# A nanobody interface on a *Hemiselmis* stress-response A/B barrel protein

The nanobody studied here covers a largely nonpolar surface of a stress-response A/B barrel domain-containing protein from *Hemiselmis*. Helices supply aliphatic side chains and a lysine, and an adjoining loop presents a pair of prolines. All structures and outcomes described here come from computational prediction and assessment of the interface, not from measurement.

Target sequence: MPVKHIVLFKFKADAGDDKISAVKDGLLALKPSLPGILDMSFGATFMHDRAQGYTHALVVDLKDKDALTEYAGNADHVAVITNHIKPNLDAPPLAMDYEF

Starting nanobody: QVQLVESGGGLVQAGGSLRLACIASGRTDSLGAMAWFRQAPGKEREFVAAISLSLGVTYYGESVKGRFTISRDNAKNTVYLQMNRLKPEDTAVYFCAADWFEYGKKMKPEDADFWGQGTQVTVSS

A model of the two together, with the target as the first chain:
Amino acid sequence: MPVKHIVLFKFKADAGDDKISAVKDGLLALKPSLPGILDMSFGATFMHDRAQGYTHALVVDLKDKDALTEYAGNADHVAVITNHIKPNLDAPPLAMDYEF
Amino acid sequence: QVQLVESGGGLVQAGGSLRLACIASGRTDSLGAMAWFRQAPGKEREFVAAISLSLGVTYYGESVKGRFTISRDNAKNTVYLQMNRLKPEDTAVYFCAADWFEYGKKMKPEDADFWGQGTQVTVSS
Repeated sequence: MPVKHIVLFKFKADAGDDKISAVKDGLLALKPSLPGILDMSFGATFMHDRAQGYTHALVVDLKDKDALTEYAGNADHVAVITNHIKPNLDAPPLAMDYEF
Repeated sequence: QVQLVESGGGLVQAGGSLRLACIASGRTDSLGAMAWFRQAPGKEREFVAAISLSLGVTYYGESVKGRFTISRDNAKNTVYLQMNRLKPEDTAVYFCAADWFEYGKKMKPEDADFWGQGTQVTVSS
């Protein structure tokens, strides 16, 4: 069963465009190196009123739950989190996962 | 704002068992992983065990594999470390750690977002 992995981020108001671009580029670069990733997208919300302060979303389509585990532990993925995402976050991320 | 409080440390004879608990309070519904580290005098902080809170996957340091078991109670935001067949070299201050993100591998000290105060475990020969 394929998995939809969805993560919402609250980036700091003063996080510069270059820092957010590094997050995006780092996350999207994972797709060629992890064959379990079926598709990825990352972007800023254009609808702020109902976003509850979240600023960006990552959506990852994964082959199965085993692919999700491999993605979560991937060293390049962890490096993006520690070097680019965490320093720019204003709150913990919100994550949801479902099979489709 | 997450606070971690360890309990269950103490003095035990070699070959004995101890069970540590780490209770998380505050914004705990956002935690992705919890872990145990230990530090003996004059040594660097050593990874002991970790658990991915959503995935349920566990990881162990080589020196404790087969003897220690990490488990969780997400309803109470508590993780446990069951320590069996304790050796004098297991003597250390044991620290609970937590991270907003969950990892599919063992946690490094620099990955932790929150730390507890530590609890002393002393194993006598």

Residues are numbered sequentially along each chain, without an antibody numbering scheme. The binder's third complementarity-determining region (CDR3) makes most of the starting contacts. Its Trp100 lies against target Ala91, Pro92 and Pro93, while its Phe101 sits among target Ile81, Ile85, Lys86, Leu89 and Pro93. Binder Tyr103 and Lys105 cover target Val78, and binder Asp99, Tyr103, Asp111 and Asp113 make polar contacts with target Lys86. Each trial edits the best design so far, called the parent sequence, and is compared with it.

## The CDR3 aromatics and their flanks

The first trial changes binder tryptophan 100 to methionine and phenylalanine 101 to leucine, and predicted recognition of the target is poorer than in the parent sequence. The original rings cover the target's proline loop and the neighbouring helix. Smaller aliphatic side chains may fill this surface less well, but the variant cannot be placed reliably, and neither edit can be blamed alone.

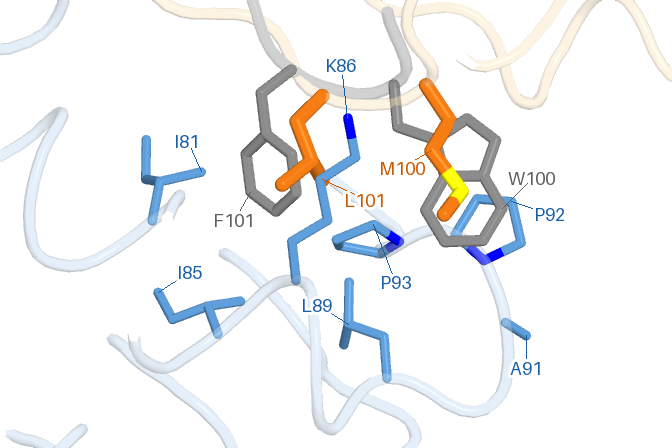
Tryptophan 100 to methionine and phenylalanine 101 to leucine, with old side chains in gray, new ones in orange, and target residues including Ile81, Leu89 and Pro93 in blue. These views use one predicted model apiece and draw its polar contacts as dashes; the discussion ignores those that don't recur across predictions.

For the variant changing CDR3 lysine 105 to arginine, the computed strength of binding persists at about the same level. Lysine rests against target Val78, whereas arginine only grazes it, and binder Phe101 loses contact with target Ile85. These losses appear to cost little, but the edit is not retained.

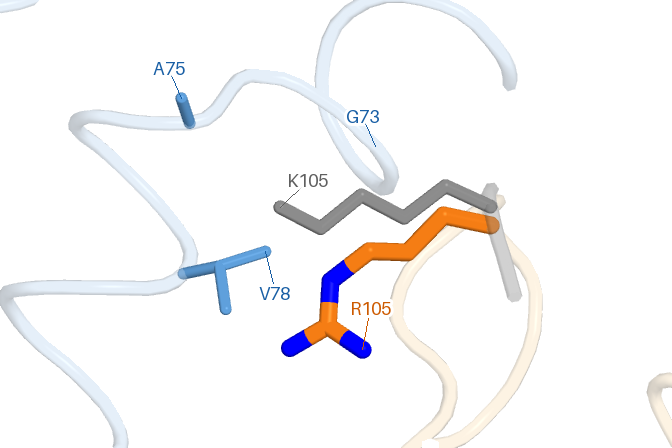
Lysine 105 to arginine, beside target Gly73, Ala75 and Val78.

If binder leucine 55 were changed to phenylalanine and aspartate 99 to glycine, binding would be expected to stay much the same. In CDR2, the ring keeps leucine's contact with target Leu68 and also reaches Ala72, while in CDR3 glycine gives up the salt bridge to target Lys86. The effects may cancel, or both may be small. The parent sequence stands.

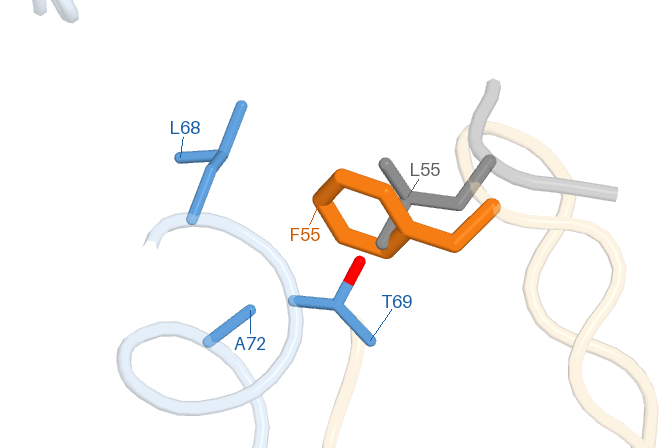
Leucine 55 to phenylalanine, near target Leu68, Thr69 and Ala72.

For binding to the target, changing binder phenylalanine 101 to glutamine together with aspartate 113 to glutamate is predicted to be detrimental. No dependable arrangement emerges, so the fate of the salt bridge from position 113 to target Lys86 is unknown. Glutamate preserves the charge, whereas glutamine brings a polar amide to a nonpolar site and seems the likelier cause. Both edits are discarded.

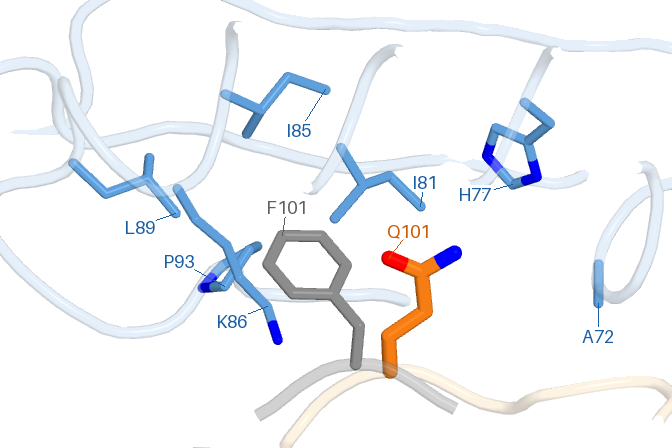
Phenylalanine 101 to glutamine, among target Ile81, Ile85, Leu89 and Pro93.

## The charged and aromatic residues of CDR3

Grafting glutamate 102 to arginine and aspartate 113 to glutamate onto the parent sequence improves its modelled grip on the target. Binder Glu102 only brushes target Ala72, but arginine forms a salt bridge with Asp97 on a target strand. Binder Glu113 maintains the bridge to target Lys86, although binder Phe101 and Lys105 lose their contacts with Ile85 and Val78, respectively. The new charge pair may contribute, but its effect is not isolated. Both edits are carried forward.

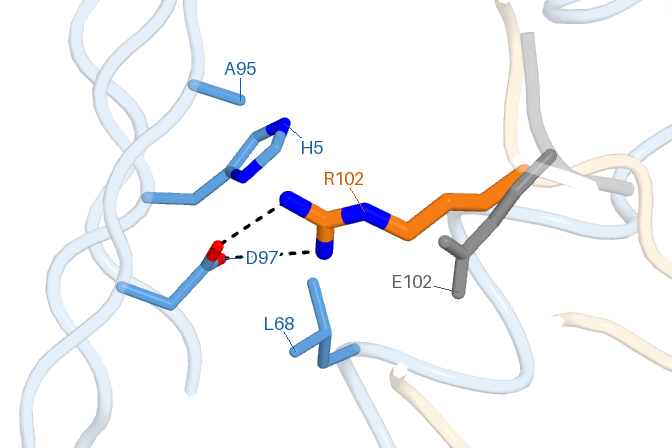
Glutamate 102 to arginine, with target His5, Leu68, Ala95 and Asp97.

In the variant changing binder phenylalanine 101 to leucine and tyrosine 103 to phenylalanine, predicted recognition is far poorer than in the new parent sequence. Before the edits, Phe101 contacts target Ile81, Lys86, Leu89 and Pro93, and Tyr103 covers target Val78; afterwards, the binder's placement is uncertain. Losing either the ring at 101 or the hydroxyl at 103 could be responsible, and the pair is dropped.

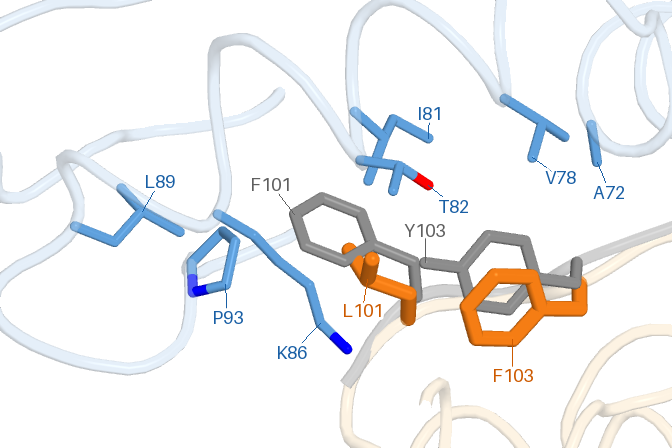
Phenylalanine 101 to leucine and tyrosine 103 to phenylalanine, near target Val78, Ile81 and Lys86.

With binder phenylalanine 101 changed to tyrosine and arginine 102 to lysine, the computed strength of binding shrinks sharply. The edits preserve aromaticity and charge, yet yield no trustworthy complex and are not kept. A hydroxyl may be hard to accommodate near target Ile81 and Leu89, and lysine may replace arginine imperfectly opposite target Asp97.

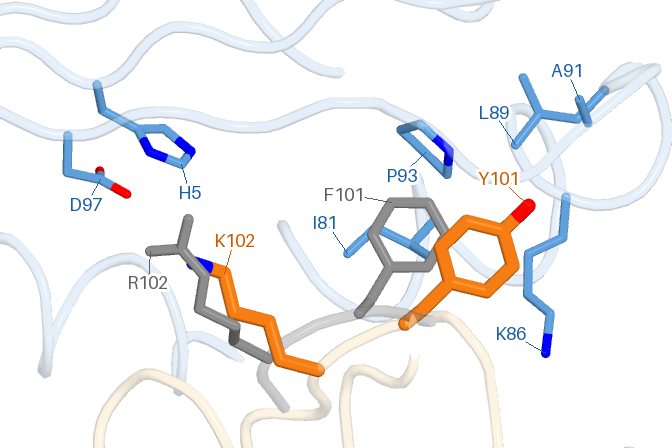
Phenylalanine 101 to tyrosine and arginine 102 to lysine, near target Ile81, Leu89 and Asp97.

Were binder aspartate 99 changed to proline and arginine 102 back to glutamate, predicted binding would be essentially untouched. The salt bridges from these positions to target Lys86 and Asp97 disappear, and Glu102 merely skims target Ala72, while binder Phe101 regains target Ile85. Recovered packing may compensate, and neither bridge seems indispensable. The parent sequence is unchanged.

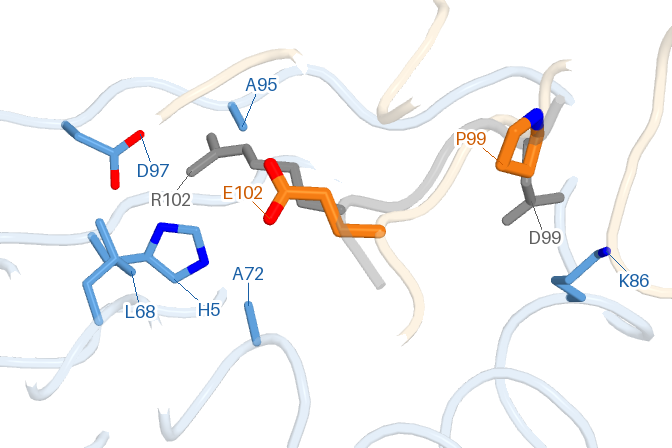
Aspartate 99 to proline and arginine 102 to glutamate, with target Ala72, Lys86 and Asp97.

Changing binder phenylalanine 101 to methionine and tyrosine 103 to glutamate is strongly detrimental to modelled binding. Both rings are removed from the helical surface around target Val78 and Ile81, and the variant has no well-defined placement. A flexible chain and a carboxylate plausibly cover this nonpolar patch poorly. Neither edit is retained.

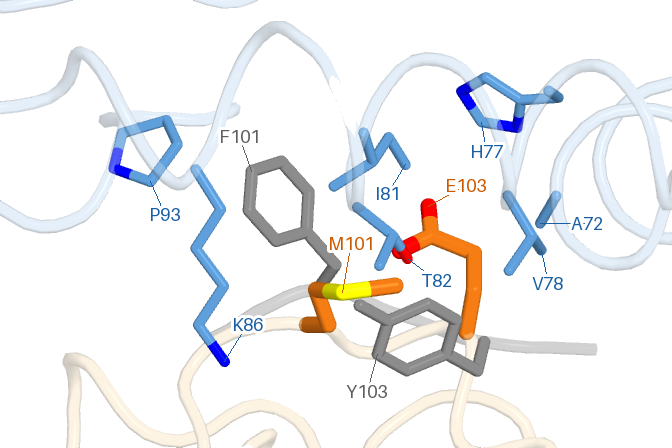
Phenylalanine 101 to methionine and tyrosine 103 to glutamate, near target Val78, Ile81 and Pro93.

## CDR1 and the proline loop

Grafting serine 30 to threonine onto the parent sequence tightens its predicted grip. Both versions of this CDR1 residue lie against target Pro92, and binder Glu113 gains packing against target Lys86. Threonine's extra methyl group may fit the proline ring better or steady the binder loop. As the sole edit, it accounts for the gain and is carried forward.

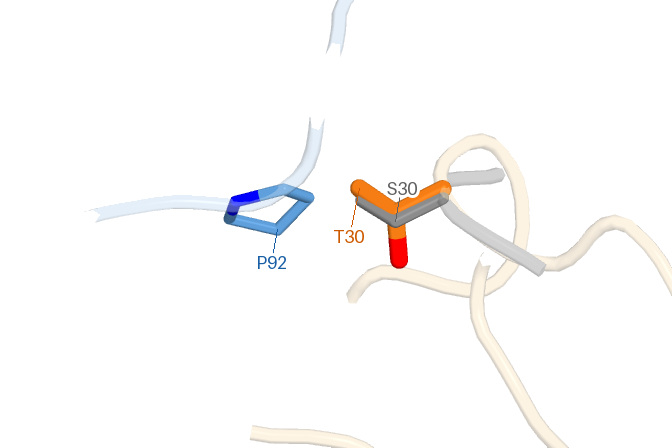
Serine 30 to threonine, beside target Pro92.

## CDR3 and CDR2 along the helical surface

In the variant changing binder aspartate 99 to serine and glycine 104 to serine, predicted recognition is greatly improved over the parent sequence. Gly104 scarcely meets target Ala72 and Gly73, whereas Ser104 rests on Ala72 and forms a backbone-to-backbone hydrogen bond with it. Ser99 trades the salt bridge to target Lys86 for a marginal contact. Meanwhile, binder Phe101 recovers target Ile85, and binder Tyr103 gains contact with target Ile81 and a hydrogen bond to Lys86. CDR3 thus appears better seated as a whole, although the two contributions cannot be separated. Both serines enter the parent sequence.

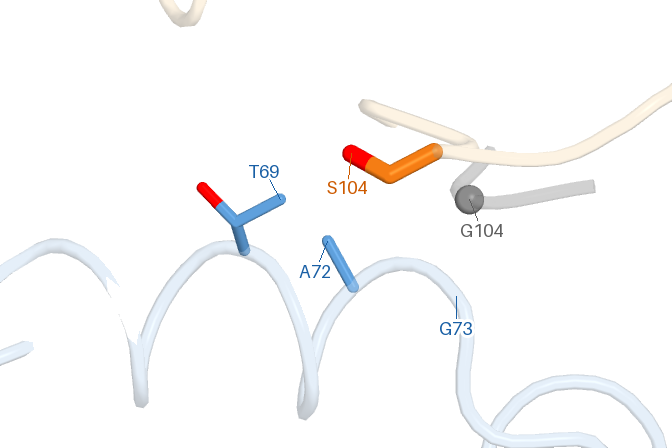
Glycine 104 to serine, beside target Thr69, Ala72 and Gly73.

For the variant changing binder arginine 102 to lysine and serine 104 to tyrosine, computed binding strength falls steeply. Lysine still pairs with target Asp97, but tyrosine leaves target Ala72 and hydrogen-bonds to Lys86. Binder Leu55, Tyr103 and Lys105 lose their contacts with target Leu68, Ile81 and Val78, respectively. This suggests that the bulky ring displaces the binder, and the pair is rejected.

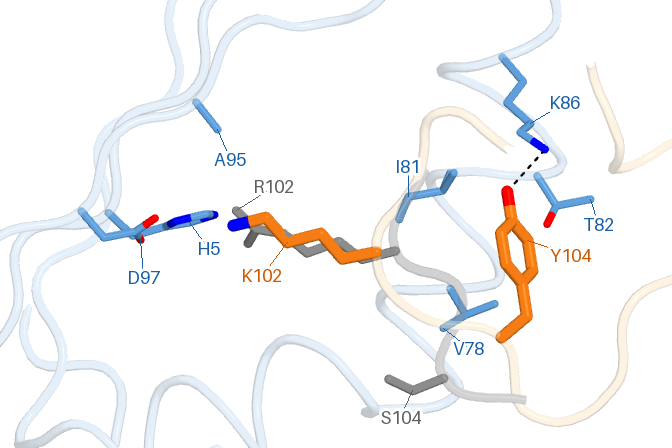
Arginine 102 to lysine and serine 104 to tyrosine, with the old binder laid onto the new pose near target Val78, Lys86 and Asp97.

If binder leucine 55 were changed to tyrosine, binding would be expected to be compromised. Both CDR2 side chains lie against target Leu68, so the contacts do not explain the difference. Leucine stays.

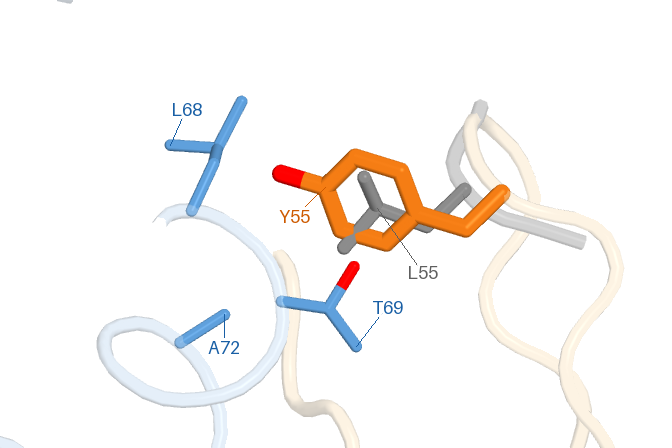
Leucine 55 to tyrosine, near target Leu68, Thr69 and Ala72.

For predicted binding, changing binder valine 57 to glutamate and serine 99 to glutamate is highly detrimental. In CDR2, Glu57 settles against target Thr69, which valine hardly reaches, and Glu99 restores a salt bridge to target Lys86. However, binder Ser104 loses its hydrogen bond and packing with target Ala72, and binder Phe101 loses Ile85. The new contacts apparently fail to repay the disturbance of CDR3, and neither edit is kept.

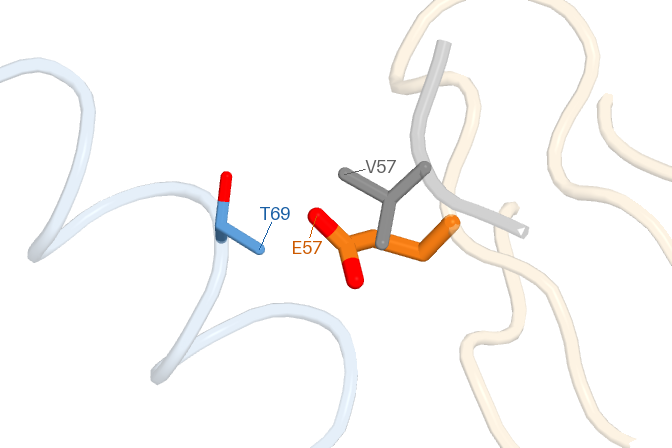
Valine 57 to glutamate, beside target Thr69.

Grafting arginine 102 to leucine and glutamate 113 to aspartate onto the parent sequence leaves its modelled grip about the same. Leucine exchanges the salt bridge with target Asp97 for packing against Ala72, while aspartate still pairs with target Lys86. Nonpolar contact may therefore substitute for the charge pair at binder position 102. The parent sequence is retained.

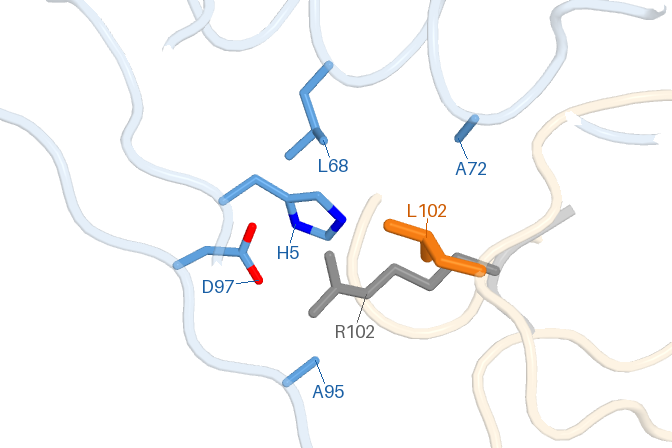
Arginine 102 to leucine, with target Leu68, Ala72 and Asp97.

With binder threonine 30 changed to asparagine and serine 104 to aspartate, predicted recognition is far poorer than in the parent sequence. The original residues contact target Pro92 and Ala72, respectively, but the variant's arrangement is too uncertain to interpret. A carboxylate close to the helix backbone, or an amide against proline, could be unfavorable. Both edits are set aside.

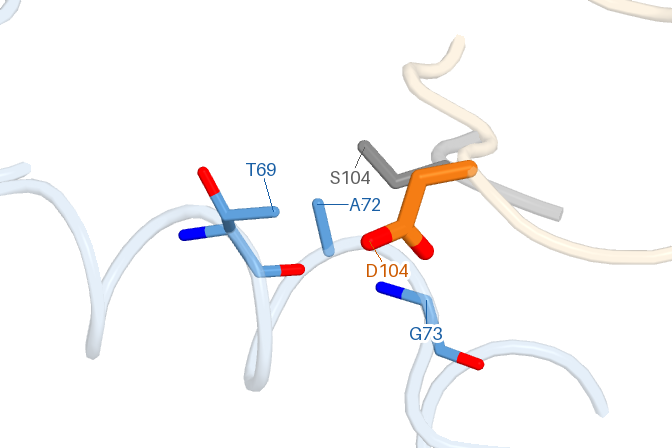
Serine 104 to aspartate, near target Thr69, Ala72 and Gly73.

For the variant changing binder tyrosine 59 to isoleucine and serine 104 to asparagine, the computed strength of binding shrinks. In CDR2, isoleucine loses tyrosine's faint contact with target Thr69. Asn104 leaves target Ala72 to hydrogen-bond with the Thr69 backbone and rest on Gly73. Binder Phe101 also loses target Ile85 and Leu89, and binder Tyr103 loses Ile81, suggesting that the altered attachment draws the rings away. The edits are not retained.

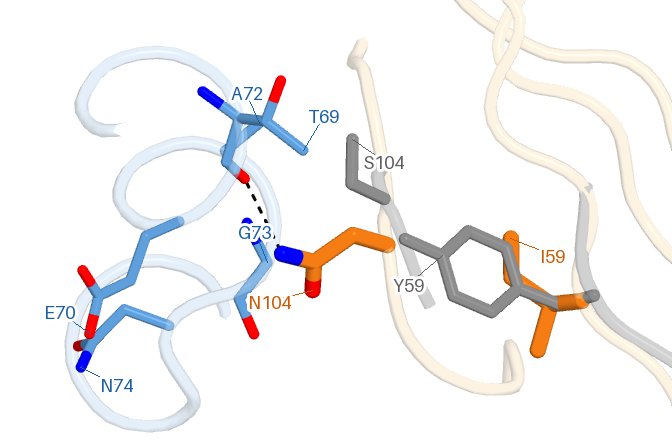
Tyrosine 59 to isoleucine and serine 104 to asparagine, near target Thr69, Ala72 and Gly73.

## The interface as a whole

The best design combines serine 30 to threonine, aspartate 99 to serine, glutamate 102 to arginine, glycine 104 to serine and aspartate 113 to glutamate. It is predicted to bind far better than the starting nanobody, and its interface is modelled with confidence.

Final sequence: QVQLVESGGGLVQAGGSLRLACIASGRTDTLGAMAWFRQAPGKEREFVAAISLSLGVTYYGESVKGRFTISRDNAKNTVYLQMNRLKPEDTAVYFCAASWFRYSKKMKPEDAEFWGQGTQVTVSS

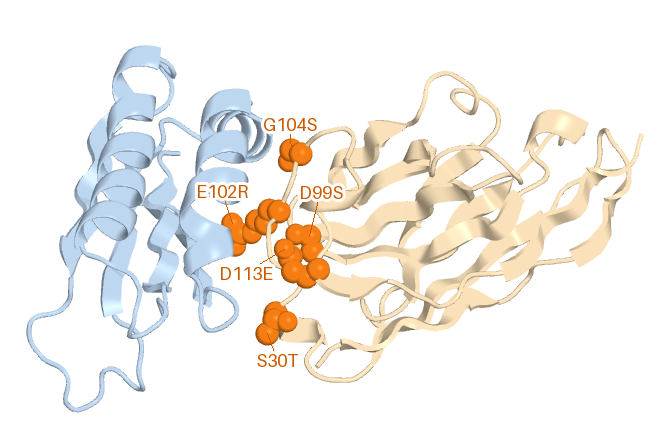
The final complex, with the target in pale blue, the binder in pale orange and side chains that differ from the start as orange spheres.

The predictions favor a binder with an aromatic CDR3 core: Trp100 on the target's proline loop, Phe101 among Ile81, Ile85 and Leu89, and Tyr103 across Val78 and Ile81. Every variant replacing Phe101 fares worse, although each carries a second edit. Beside this core, they favor a small serine at binder position 104, close enough to target Ala72 for a backbone hydrogen bond. Variants with tyrosine, aspartate or asparagine there all lose ground, again alongside other edits.

Around the core, the predictions favor threonine over serine at binder position 30, against target Pro92, and leucine over tyrosine at 55, against Leu68. Either acidic residue at binder position 113 can pair with target Lys86, which also hydrogen-bonds with binder Tyr103 and Asp111. Binder position 102 is more permissive, accommodating arginine directed at target Asp97 or leucine against Ala72, and position 99 needs no charge. Above all, the predictions argue against adding a salt bridge or hydrogen bond at the expense of the aromatic packing and the close approach to target Ala72.